# Designing an antibody Fv against an NADH dehydrogenase subunit

The target is the respiratory-chain NADH dehydrogenase 24 kDa subunit from Eubacteriales.

Target sequence: MLEVFICVGSSCHLKGSYDIVRLFQEFVKEYNLQDYVELKASFCLGQCTNGVSTKIGDELLCGVTAANARDVFTQKILSRFIDEHNPV

Starting Fv, with VH and VL each numbered sequentially: VH: QVQLVQSGAEVKKPGASVKVSCKGSGYTFTESTLHWVRQAPGQRLEWIGEIFPDDSEAYYNQKFKGRVTLTVDISASTAYMELSSLRSEDTAVYYCARIGLLPALNADEPVWGQGTLVTVSS VL: DVVMTQSPLSLPVTPGEPASISCRSSQSFLDRYENARLNWYLQKPGQSPQLLIYGVDNRFSGVPDRFSGSGSGTDFTLKISRVEAEDVGVYYCMQTLDTTITFGQGTKVEIK

Predicted starting complex, target first:
């Protein structure tokens, strides 16, 4: 299971962290990743000045917004499971 | 075992203030928000506000903004709600709670304190 | 401000029979990502509220399958397929749109 943490602390709350949680939940369903990806909340992922902090496996990523959420998900999460001969 | 234990009942006169405590145990105090909710006799539940213990940021129902202050003491794993300029309409049971708004996301167990009766009478 | 209106406000039931509780909001619960933030709580006599249903239709852990939720837009329903004596109490719908929380008036379920 790939662990994906989404910051829900107060500063990320103001930046729309709950929207990011819901979007990632919908993307997990859309791309059929329920058996491969575990979404978790975290109150302490470190500081971001723009957007919501996430941690994807060992990679900390800043600046996730509703506008870029799908691109972040596809480029940083879905890409780990895509294989032309064995799609997820 | 996640628990929220509140301070005891209070009787206050109009114009006074009250400060209710809520001690959390069985979890890392900074890893959950705490909400405050009240219920006047025969009335619906009413949300007062929430506080993020890690940075003490609080958000309030506009109805109470200016009269309520939410604070935390992280070292004591305790949250506080202070309500000032009390009126008879503030007579209610006051709850602190982990509401668990995203329970599917983590094992954030929804837990409510036992409630604190605040009675405002002359 | 979102106003949550429940009906009925009082619901006397016979054990073993179904019960249905309606909750209507003054505005749609679909946020800009079309997610509904409607939950149901039960407050049993002398107890603190407990979560039954979250996100319209998801039963919280340990909640019996006789409880179900449904609805969309502004109209939501909690159903109990067969009421048991332990189900007495006041049922509240709750919205969590944006950063605010609003409860319905409550529906008192009691054995007649």
């Amino acid at each position: 299971m790939l662990e994906v943490f989404i910051c829900v602390g107060s500063s990320c709350h103001l930046k729309g962290s709950y929207d990011i949680v819901r979007l990632f939940q919908e993307f997990v369903k859309e791309y059929n990743l329920q058996d491969y990806v575990e979404l978790k909340a975290s109150f302490c992922l470190g500081q971001c000045t723009n957007g919501v902090s996430t941690k994807i496996g060992d990679e900390l990523l800043c600046g996730v917004t509703a506008a870029n959420a799908r691109d972040v998900f596809t480029q940083k999460i879905l890409s780990r499971f895509i294989d032309e001969h064995n799609p997820v | 075992q996640v628990q929220l234990v509140q301070s005891g009942a209070e009787v206050k006169k109009p114009g006074a203030s009250v400060k209710v405590s809520c001690k959390g145990s069985g979890y890392t105090f900074t890893e959950s928000t705490l909400h405050w909710v009240r219920q006047a006799p025969g009335q619906r539940l009413e949300w007062i506000g929430e506080i993020f213990p890690d940075d003490s940021e609080a958000y309030y129902n506009q109805k109470f903004k200016g009269r309520v202050t939410l604070t935390v003491d992280i070292s004591a794993s305790t949250a506080y709600m202070e309500l000032s300029s009390l009126r008879s309409e503030d007579t209610a049971v006051y709850y602190c709670a982990r509401i668990g708004l995203l329970p599917a996301l983590n094992a954030d167990e929804p837990v409510w304190g036992q409630g604190t009766l605040v009675t405002v009478s002359s | 401000d979102v106003v949550m209106t429940q009906s009925p406000l009082s619901l006397p039931v016979t054990p073993g029979e179904p019960a249905s509780i309606s909750c209507r909001s003054s505005q749609s619960f679909l946020d800009r990502y079309e997610n509904a933030r409607l939950n149901w709580y039960l407050q049993k006599p002398g107890q603190s509220p407990q979560l039954l249903i979250y996100g319209v239709d998801n039963r919280f852990s340990g909640v019996p399958d006789r409880f179900s939720g449904s609805g969309s837009g502004t109209d939501f329903t909690l159903k109990i397929s067969r009421v048991e004596a332990e189900d007495v109490g006041v049922y509240y719908c709750m919205q969590t749109l944006d950063t605010t929380i609003t409860f319905g008036q409550g529906t008192k379920v009691e054995i007649k």

None of these binders has been made or tested, so every structure and binding effect is a computed prediction.

## Trial 1: VH Phe52Thr and Leu105Ile

VH Phe52Thr trades an aromatic ring in CDR-H2 for a small polar side chain, and VH Leu105Ile moves a branch point in CDR-H3. The starting Fv has no reliable placement on the target, so the old contacts are unknown.

The predicted effect is negative. The variant cannot be placed either, leaving no structural explanation. The starting design remains the parent sequence, the running best on which each trial builds.

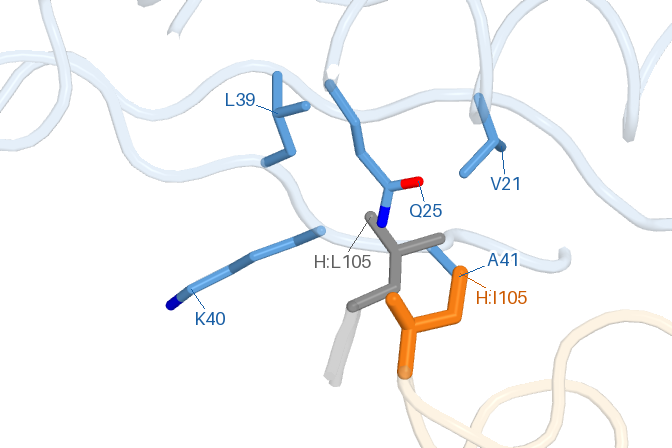
VH Leu105Ile, with the old side chain in gray, the new one in orange, and target Val21, Gln25, Leu39, Lys40 and Ala41 in blue. Here and below, any dashes link polar atoms that lie close in one sampled model; a bond that most other predictions lack is treated as absent in the text.

## Trial 2: VL Asn35Phe

VL Asn35Phe puts an aromatic ring into CDR-L1 in place of a small amide whose contacts are unknown.

This swap is predicted to boost binding and joins the parent sequence. The Fv now settles into a defined position, with VL Phe35 against target Arg22 and Glu26. Both helix residues have nonpolar stems beneath their charged tips, which probably give the ring a surface to rest on.

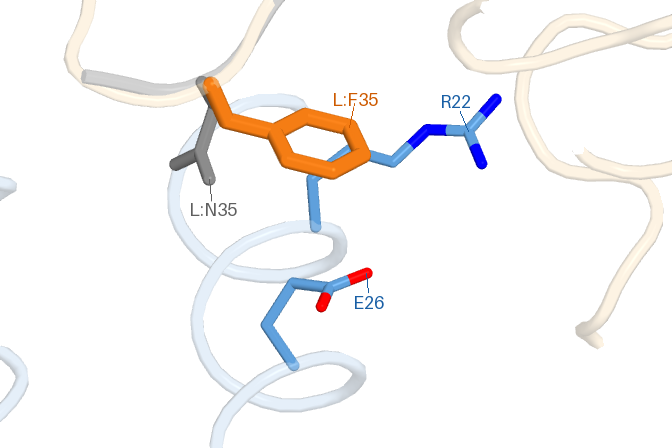
VL Asn35Phe beside target Arg22 and Glu26, with the old binder overlaid on the new pose.

## Trial 3: VH Phe52Thr and VL Tyr33Lys

VH Phe52Thr removes a ring lying against target Gly9, Ser10, His13 and Phe43. VL Tyr33Lys replaces another, which touches target Asp19, with a positive charge.

Predicted binding is weaker, and the Fv's placement becomes uncertain. Lost packing at VH position 52 is a plausible cause, though the two swaps are not separated here.

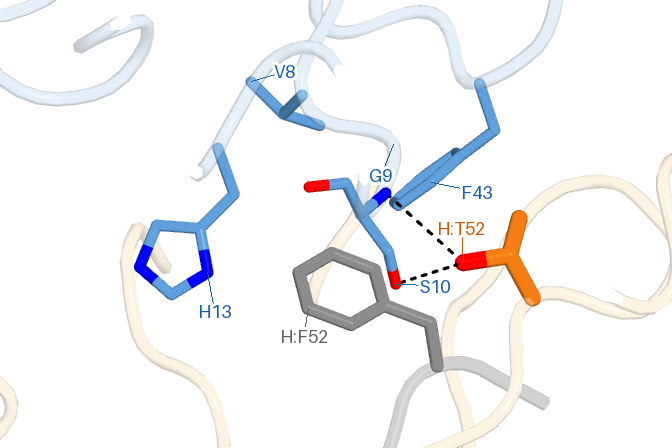
VH Phe52Thr near target Gly9, Ser10, His13 and Phe43.

## Trial 4: VH Asn106Leu, VL Tyr33Lys and VL Thr99Asn

VH Asn106Leu changes a residue with no lasting target contact. VL Tyr33Lys and VL Thr99Asn alter residues touching target Asp19 and His13, respectively.

Predicted binding is about the same, so the parent sequence stays. VH Leu106 reaches target Ala41 and VL Asn99 adds a hydrogen bond to the backbone of target His13, while VL Lys33 finds no steady partner. Gains and losses may cancel. That the lysine is tolerated here points toward VH Phe52Thr as the problem in trial 3.

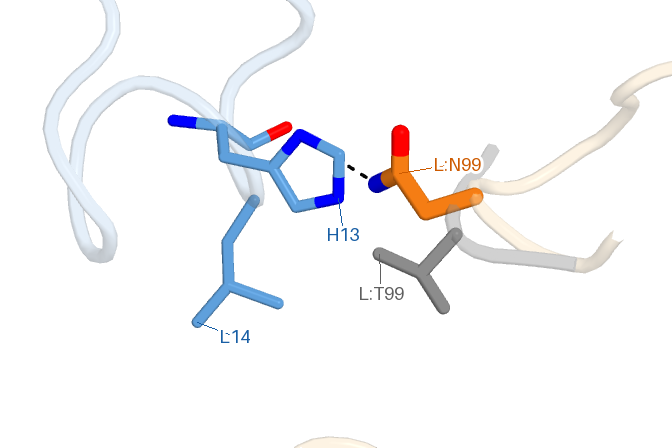
VL Thr99Asn beside target His13 and Leu14.

## Trial 5: VH Thr33Asn and VL Phe35Asn

VH Thr33Asn puts an amide where threonine meets target Phe43. VL Phe35Asn restores the original residue beside target Arg22 and Glu26.

The variant is a poorer predicted binder and has no dependable pose. This mirrors trial 2, so losing the VL ring could be explanation enough. The part played by VH Asn33 is unclear.

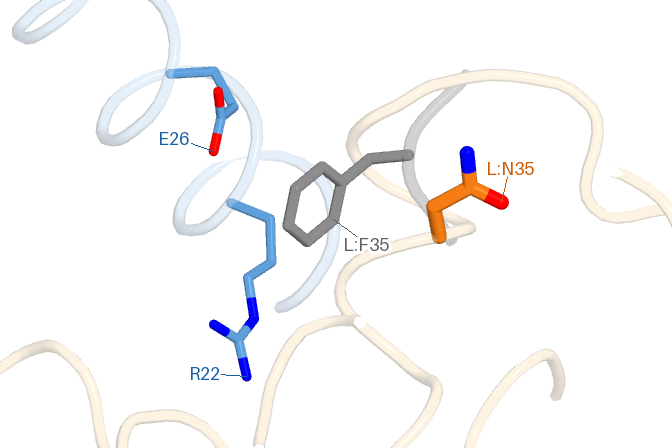
VL Phe35Asn near target Arg22 and Glu26, with the variant overlaid on the earlier design's pose.

## Trial 6: VL Tyr33Leu and Phe35Ile

Two CDR-L1 aromatics become aliphatic. VL Tyr33Leu changes the contact with target Asp19, and VL Phe35Ile the one with target Arg22 and Glu26.

The predicted effect is neutral, and neither swap is kept. VL Ile35 makes no steady contact, but VL Leu33 covers target Asp19, Arg22 and Leu23. VL Arg32 also forms a salt bridge with target Glu26, and VL Ala36 meets target Arg22. Neighbors in the loop appear to compensate for the missing ring.

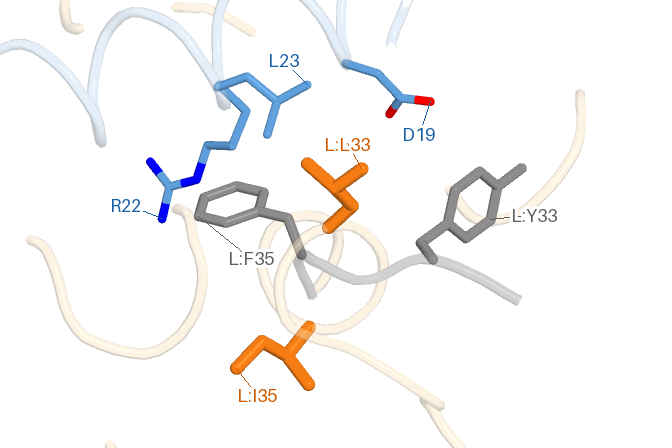
VL Tyr33Leu and Phe35Ile near target Asp19, Arg22 and Leu23, with the old binder overlaid on the new pose.

## Trial 7: VL Asp98Gly

VL Asp98Gly removes an acidic CDR-L3 side chain that has no persistent contact with the target.

Predicted binding hardly moves, and the parent sequence is unchanged. The glycine also stays clear of the target. Elsewhere, VL Tyr33 loses touch with target Asp19, suggesting that this contact contributes little.

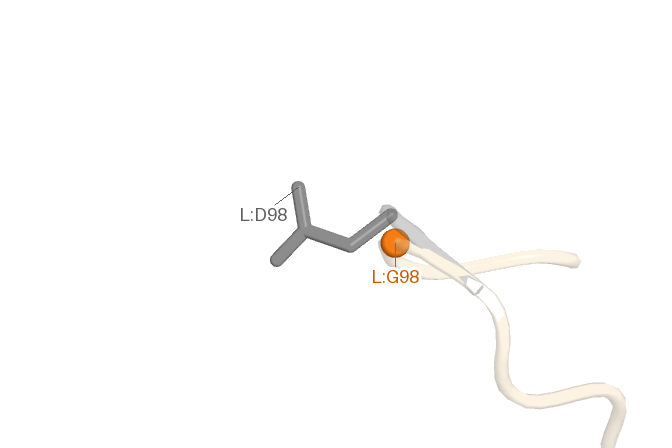
VL Asp98Gly, with no target residue near enough to draw.

## Trial 8: VH Phe52Leu and VL Phe35Gly

VH Phe52Leu replaces the ring against target Gly9, Ser10, His13 and Phe43 with a smaller hydrophobic group. VL Phe35Gly deletes the side chain against target Arg22 and Glu26.

The predicted effect is strongly negative, and no reliable pose remains. The likely reason is that two separate patches lose aromatic packing at once. Glycine may also loosen CDR-L1.

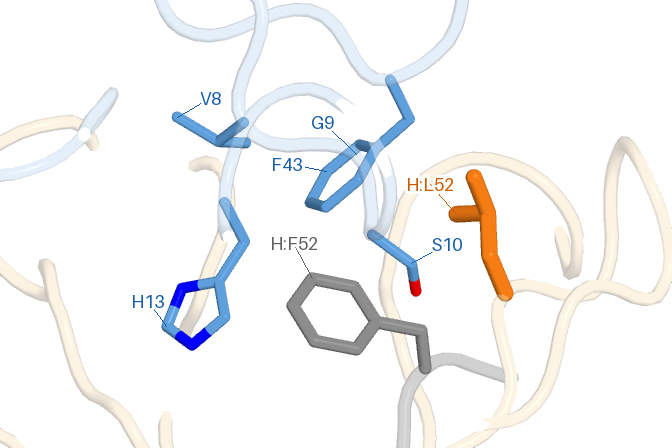
VH Phe52Leu near target Gly9, Ser10, His13 and Phe43.

## Trial 9: VH Thr30Ala and VL Phe35Asn

VH Thr30Ala trims a residue that only grazes target Phe43, while VL Phe35Asn takes the ring away from target Arg22 and Glu26.

The pair is predicted to diminish binding, and the Fv again cannot be placed with confidence. No design with VL Asn35 has had a defined pose, making that swap the likelier cause.

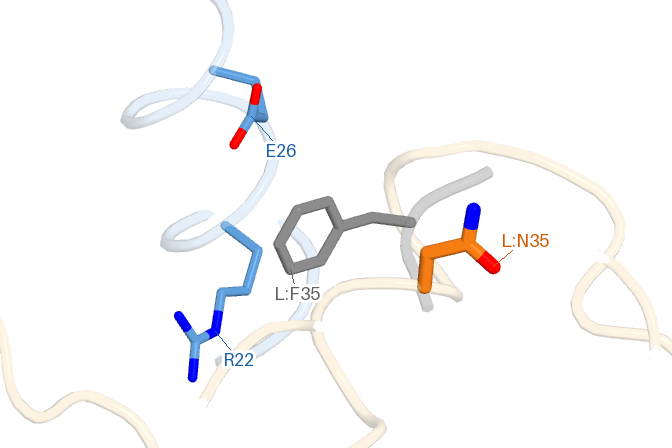
VL Phe35Asn beside target Arg22 and Glu26, with the variant superimposed on the earlier design's pose.

## Trial 10: VH Thr33Ile and Leu105Ile

VH Thr33Ile replaces a hydroxyl with hydrocarbon next to target Phe43. VH Leu105Ile reshapes a side chain resting on target Val21, Leu39, Lys40 and Ala41.

Predicted binding is stronger, and both swaps enter the parent sequence. VH Ile33 still meets target Phe43, while VH Ile105 keeps the old contacts apart from target Leu39. A more hydrophobic neighbor may suit the target's ring, but no new partner appears and neither swap can be credited alone.

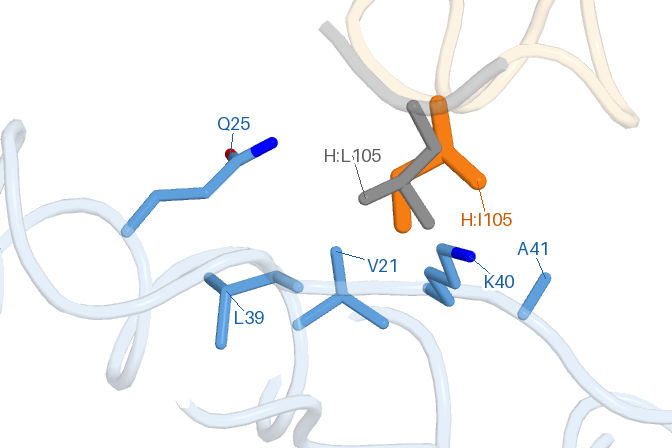
VH Leu105Ile among target Val21, Gln25, Leu39, Lys40 and Ala41.

## Trial 11: VH Asp54His and VL Asp31Lys

VH Asp54His replaces a carboxylate lying against target Phe43. VL Asp31Lys reverses a charge that has no steady target partner.

The result is a better predicted binder and becomes the parent sequence. VH His54 touches target Gly9 as well as Phe43, and hydrogen-bonds to the backbone of target Ser10. Its ring plausibly suits an aromatic neighbor better than an acid does. VL Lys31 remains out of contact, though it could contribute through longer-range electrostatics.

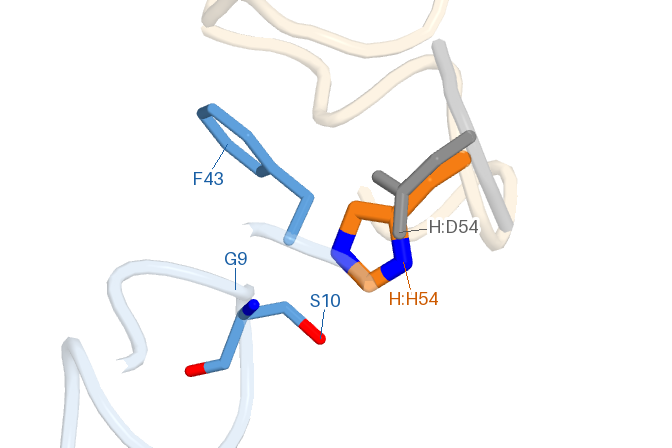
VH Asp54His beside target Gly9, Ser10 and Phe43.

## Trial 12: VH Ile33Tyr, VH Leu101Tyr and VL Tyr33Arg

VH Ile33Tyr enlarges the residue against target Phe43. VH Leu101Tyr and VL Tyr33Arg change residues that just brush target Tyr18 and Asp19, respectively.

Predicted binding is much weaker, despite new contacts. VH Tyr33 hydrogen-bonds to the backbone of target Val8 and Ser10, VH Tyr101 meets target His13, and VL Arg33 bonds to the backbone of target Leu14. Meanwhile VH Phe52 loses target Ser10 and His13, and VH His54 loses target Gly9. The bulky tyrosines may be displacing CDR-H2 from packing that is worth more than the new bonds.

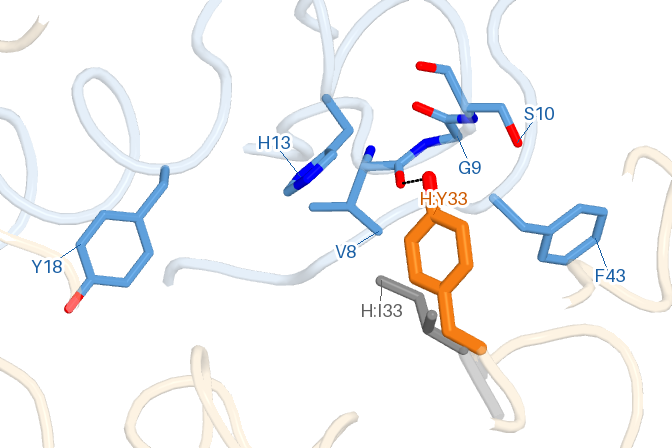
VH Ile33Tyr near target Val8, Gly9, Ser10, His13, Tyr18 and Phe43.

## Trial 13: VH Ala104Tyr

VH Ala104Tyr adds a large ring where alanine lightly touches target Gln25.

Predicted binding is essentially unchanged, and the swap is left behind. The tyrosine makes no lasting target contact, so its extra surface probably goes unused.

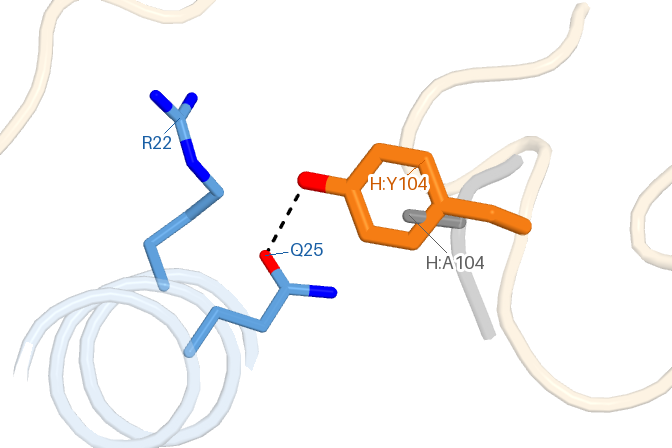
VH Ala104Tyr near target Arg22 and Gln25.

## Trial 14: VH Leu102Tyr, VH Ala104Pro and VL Glu34Arg

VH Leu102Tyr changes a residue lying on target Tyr18, Val21 and Arg22, and VH Ala104Pro one that skims target Gln25. VL Glu34Arg reverses the charge of a residue that touches target Asp19 and Ala66 and hydrogen-bonds to that aspartate through its own backbone.

The predicted effect is positive, and all three are carried forward. VH Tyr102 sits against target Val8, His13, Tyr18 and Val21, with hydrogen bonds to target His13 and Ser17. VH Pro104 settles onto target Gln25. VL Arg34 keeps the backbone bond and touches target Asp19 and Leu23.

Any of them could help: tyrosine matches a partly polar site, proline may stiffen CDR-H3, and arginine removes a pairing of like charges.

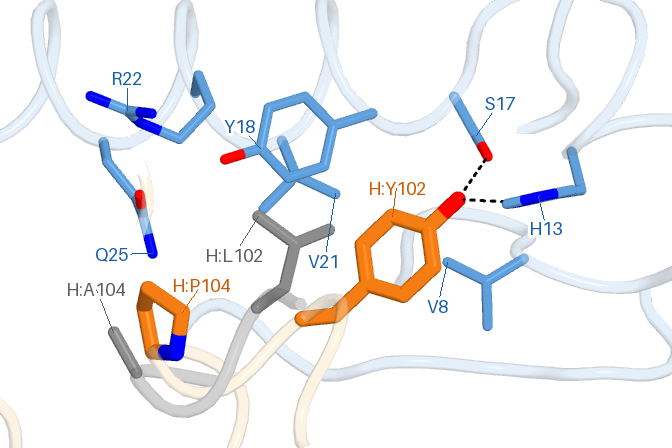
VH Leu102Tyr and Ala104Pro with target Val8, His13, Ser17, Tyr18, Val21, Arg22 and Gln25.

## Trial 15: VH Glu57Asp and VL Phe35Leu

VH Glu57Asp shortens an acid touching target Ser10. VL Phe35Leu replaces a residue that now spans target Tyr18, Asp19, Arg22, Leu23 and Glu26.

Together they are predicted to diminish binding. VL Leu35 retains only target Arg22 and Leu23. Although VL Tyr54 picks up target Arg22, VH Pro104 leaves target Gln25 and VL Arg34 loses its packing against target Asp19. Leucine probably covers the helix less well, but the VH swap could also account for the decline.

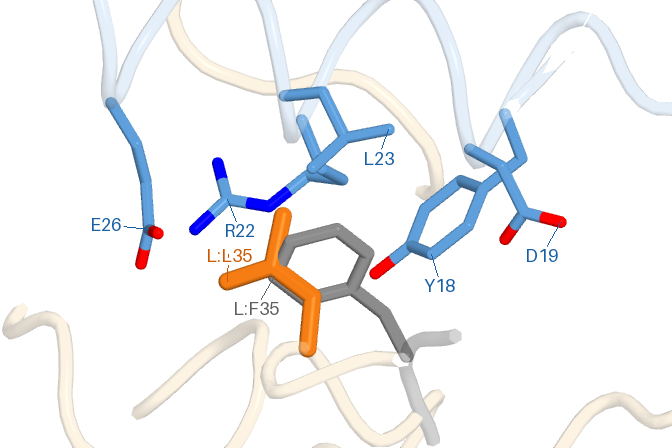
VL Phe35Leu against target Tyr18, Asp19, Arg22, Leu23 and Glu26.

## Trial 16: VH Glu57Asp

On its own, VH Glu57Asp keeps the charge beside target Ser10 and removes one methylene group.

This variant is a poorer predicted binder. VH Asp57 gains a hydrogen bond to target Ser10 and VH Asn106 reaches target Lys40, but VH Pro104 again loses target Gln25. The shorter side chain may shift how the Fv sits, though the contacts do not clearly explain the result. Trial 15 therefore cannot be blamed on its leucine alone.

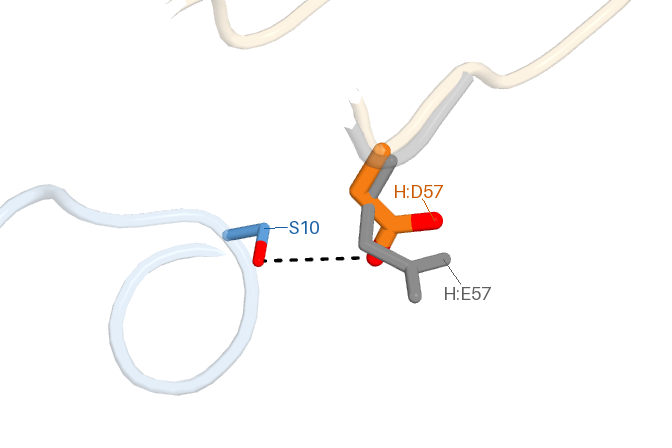
VH Glu57Asp beside target Ser10.

## Trial 17: VH Glu31Tyr and Phe52Thr

VH Glu31Tyr adds a ring where glutamate rests on target Phe43. VH Phe52Thr removes the one against target Gly9, Ser10, His13 and Phe43.

The predicted effect is negative. VH Tyr31 only grazes target Phe43, which is also the sole partner left to VH Thr52. VH His54 trades target Gly9 for Cys44, and target Ser10 passes from VH Asp55 and Glu57 to VH Glu50 and Tyr59. The region seems to rearrange around the missing phenylalanine without making up for it.

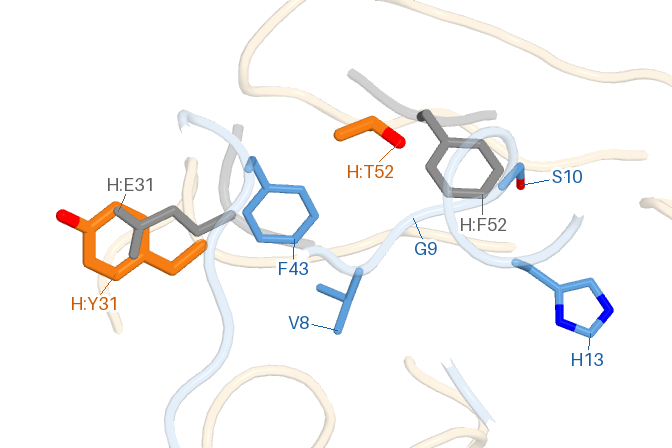
VH Phe52Thr and Glu31Tyr near target Val8, Gly9, Ser10, His13 and Phe43.

## Trial 18: VH Ala107Trp

VH Ala107Trp puts a bulky indole where alanine makes glancing contact with target Ala41.

Predicted binding stays level, so the swap is not kept. The tryptophan lies against target Val8, Ala41 and Phe43, and the contacts do not reveal why that added packing brings no gain.

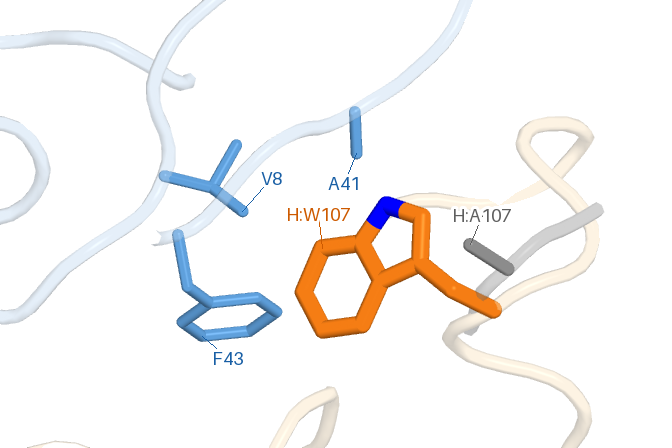
VH Ala107Trp beside target Val8, Ala41 and Phe43.

## The resulting design

The best design is the parent sequence established in trial 14: VH: QVQLVQSGAEVKKPGASVKVSCKGSGYTFTESILHWVRQAPGQRLEWIGEIFPHDSEAYYNQKFKGRVTLTVDISASTAYMELSSLRSEDTAVYYCARIGLYPPINADEPVWGQGTLVTVSS VL: DVVMTQSPLSLPVTPGEPASISCRSSQSFLKRYRFARLNWYLQKPGQSPQLLIYGVDNRFSGVPDRFSGSGSGTDFTLKISRVEAEDVGVYYCMQTLDTTITFGQGTKVEIK

It carries Thr33Ile, Asp54His, Leu102Tyr, Ala104Pro and Leu105Ile in VH, and Asp31Lys, Glu34Arg and Asn35Phe in VL. It is a far better predicted binder than the starting Fv, with moderate confidence in the modelled interface.

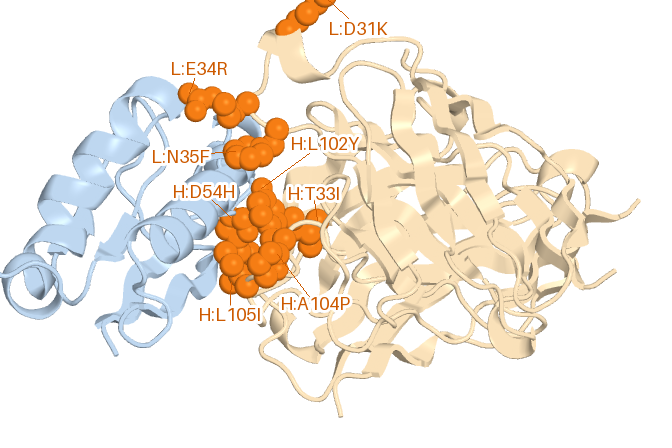
The whole final complex, with the target in pale blue, the binder in pale orange, and side chains that differ from the start as orange spheres.

## What this target wants from a binder

The predictions favor aromatic rings on two separate patches. VL Phe35 covers the target helix from Tyr18 to Glu26 and is the only swap shown to help by itself, although an aliphatic pair at VL positions 33 and 35 roughly matches it. VH Phe52 covers target Gly9, Ser10, His13 and Phe43. Every variant lacking it has weaker predicted binding, though each also carries another swap.

Around that second patch, the favored design has a medium-sized hydrophobic residue at VH position 33, histidine at VH position 54, and glutamate rather than the shorter aspartate at VH position 57. Between the patches, VH Tyr102 combines packing with hydrogen bonds to target His13 and Ser17, while compact VH Pro104 meets target Gln25 and VH Ile105 meets target Val21 and Ala41. VL Arg34 sets a positive charge beside target Asp19. Apart from the glutamate, these preferences rest on grouped swaps.

The predictions argue against asparagine or glycine at VL position 35, smaller side chains at VH position 52, and added bulk that may crowd CDR-H2. Large aromatics at VH positions 104 and 107 bring no predicted benefit, and new hydrogen bonds are no assurance of stronger predicted binding when established packing is lost along the way.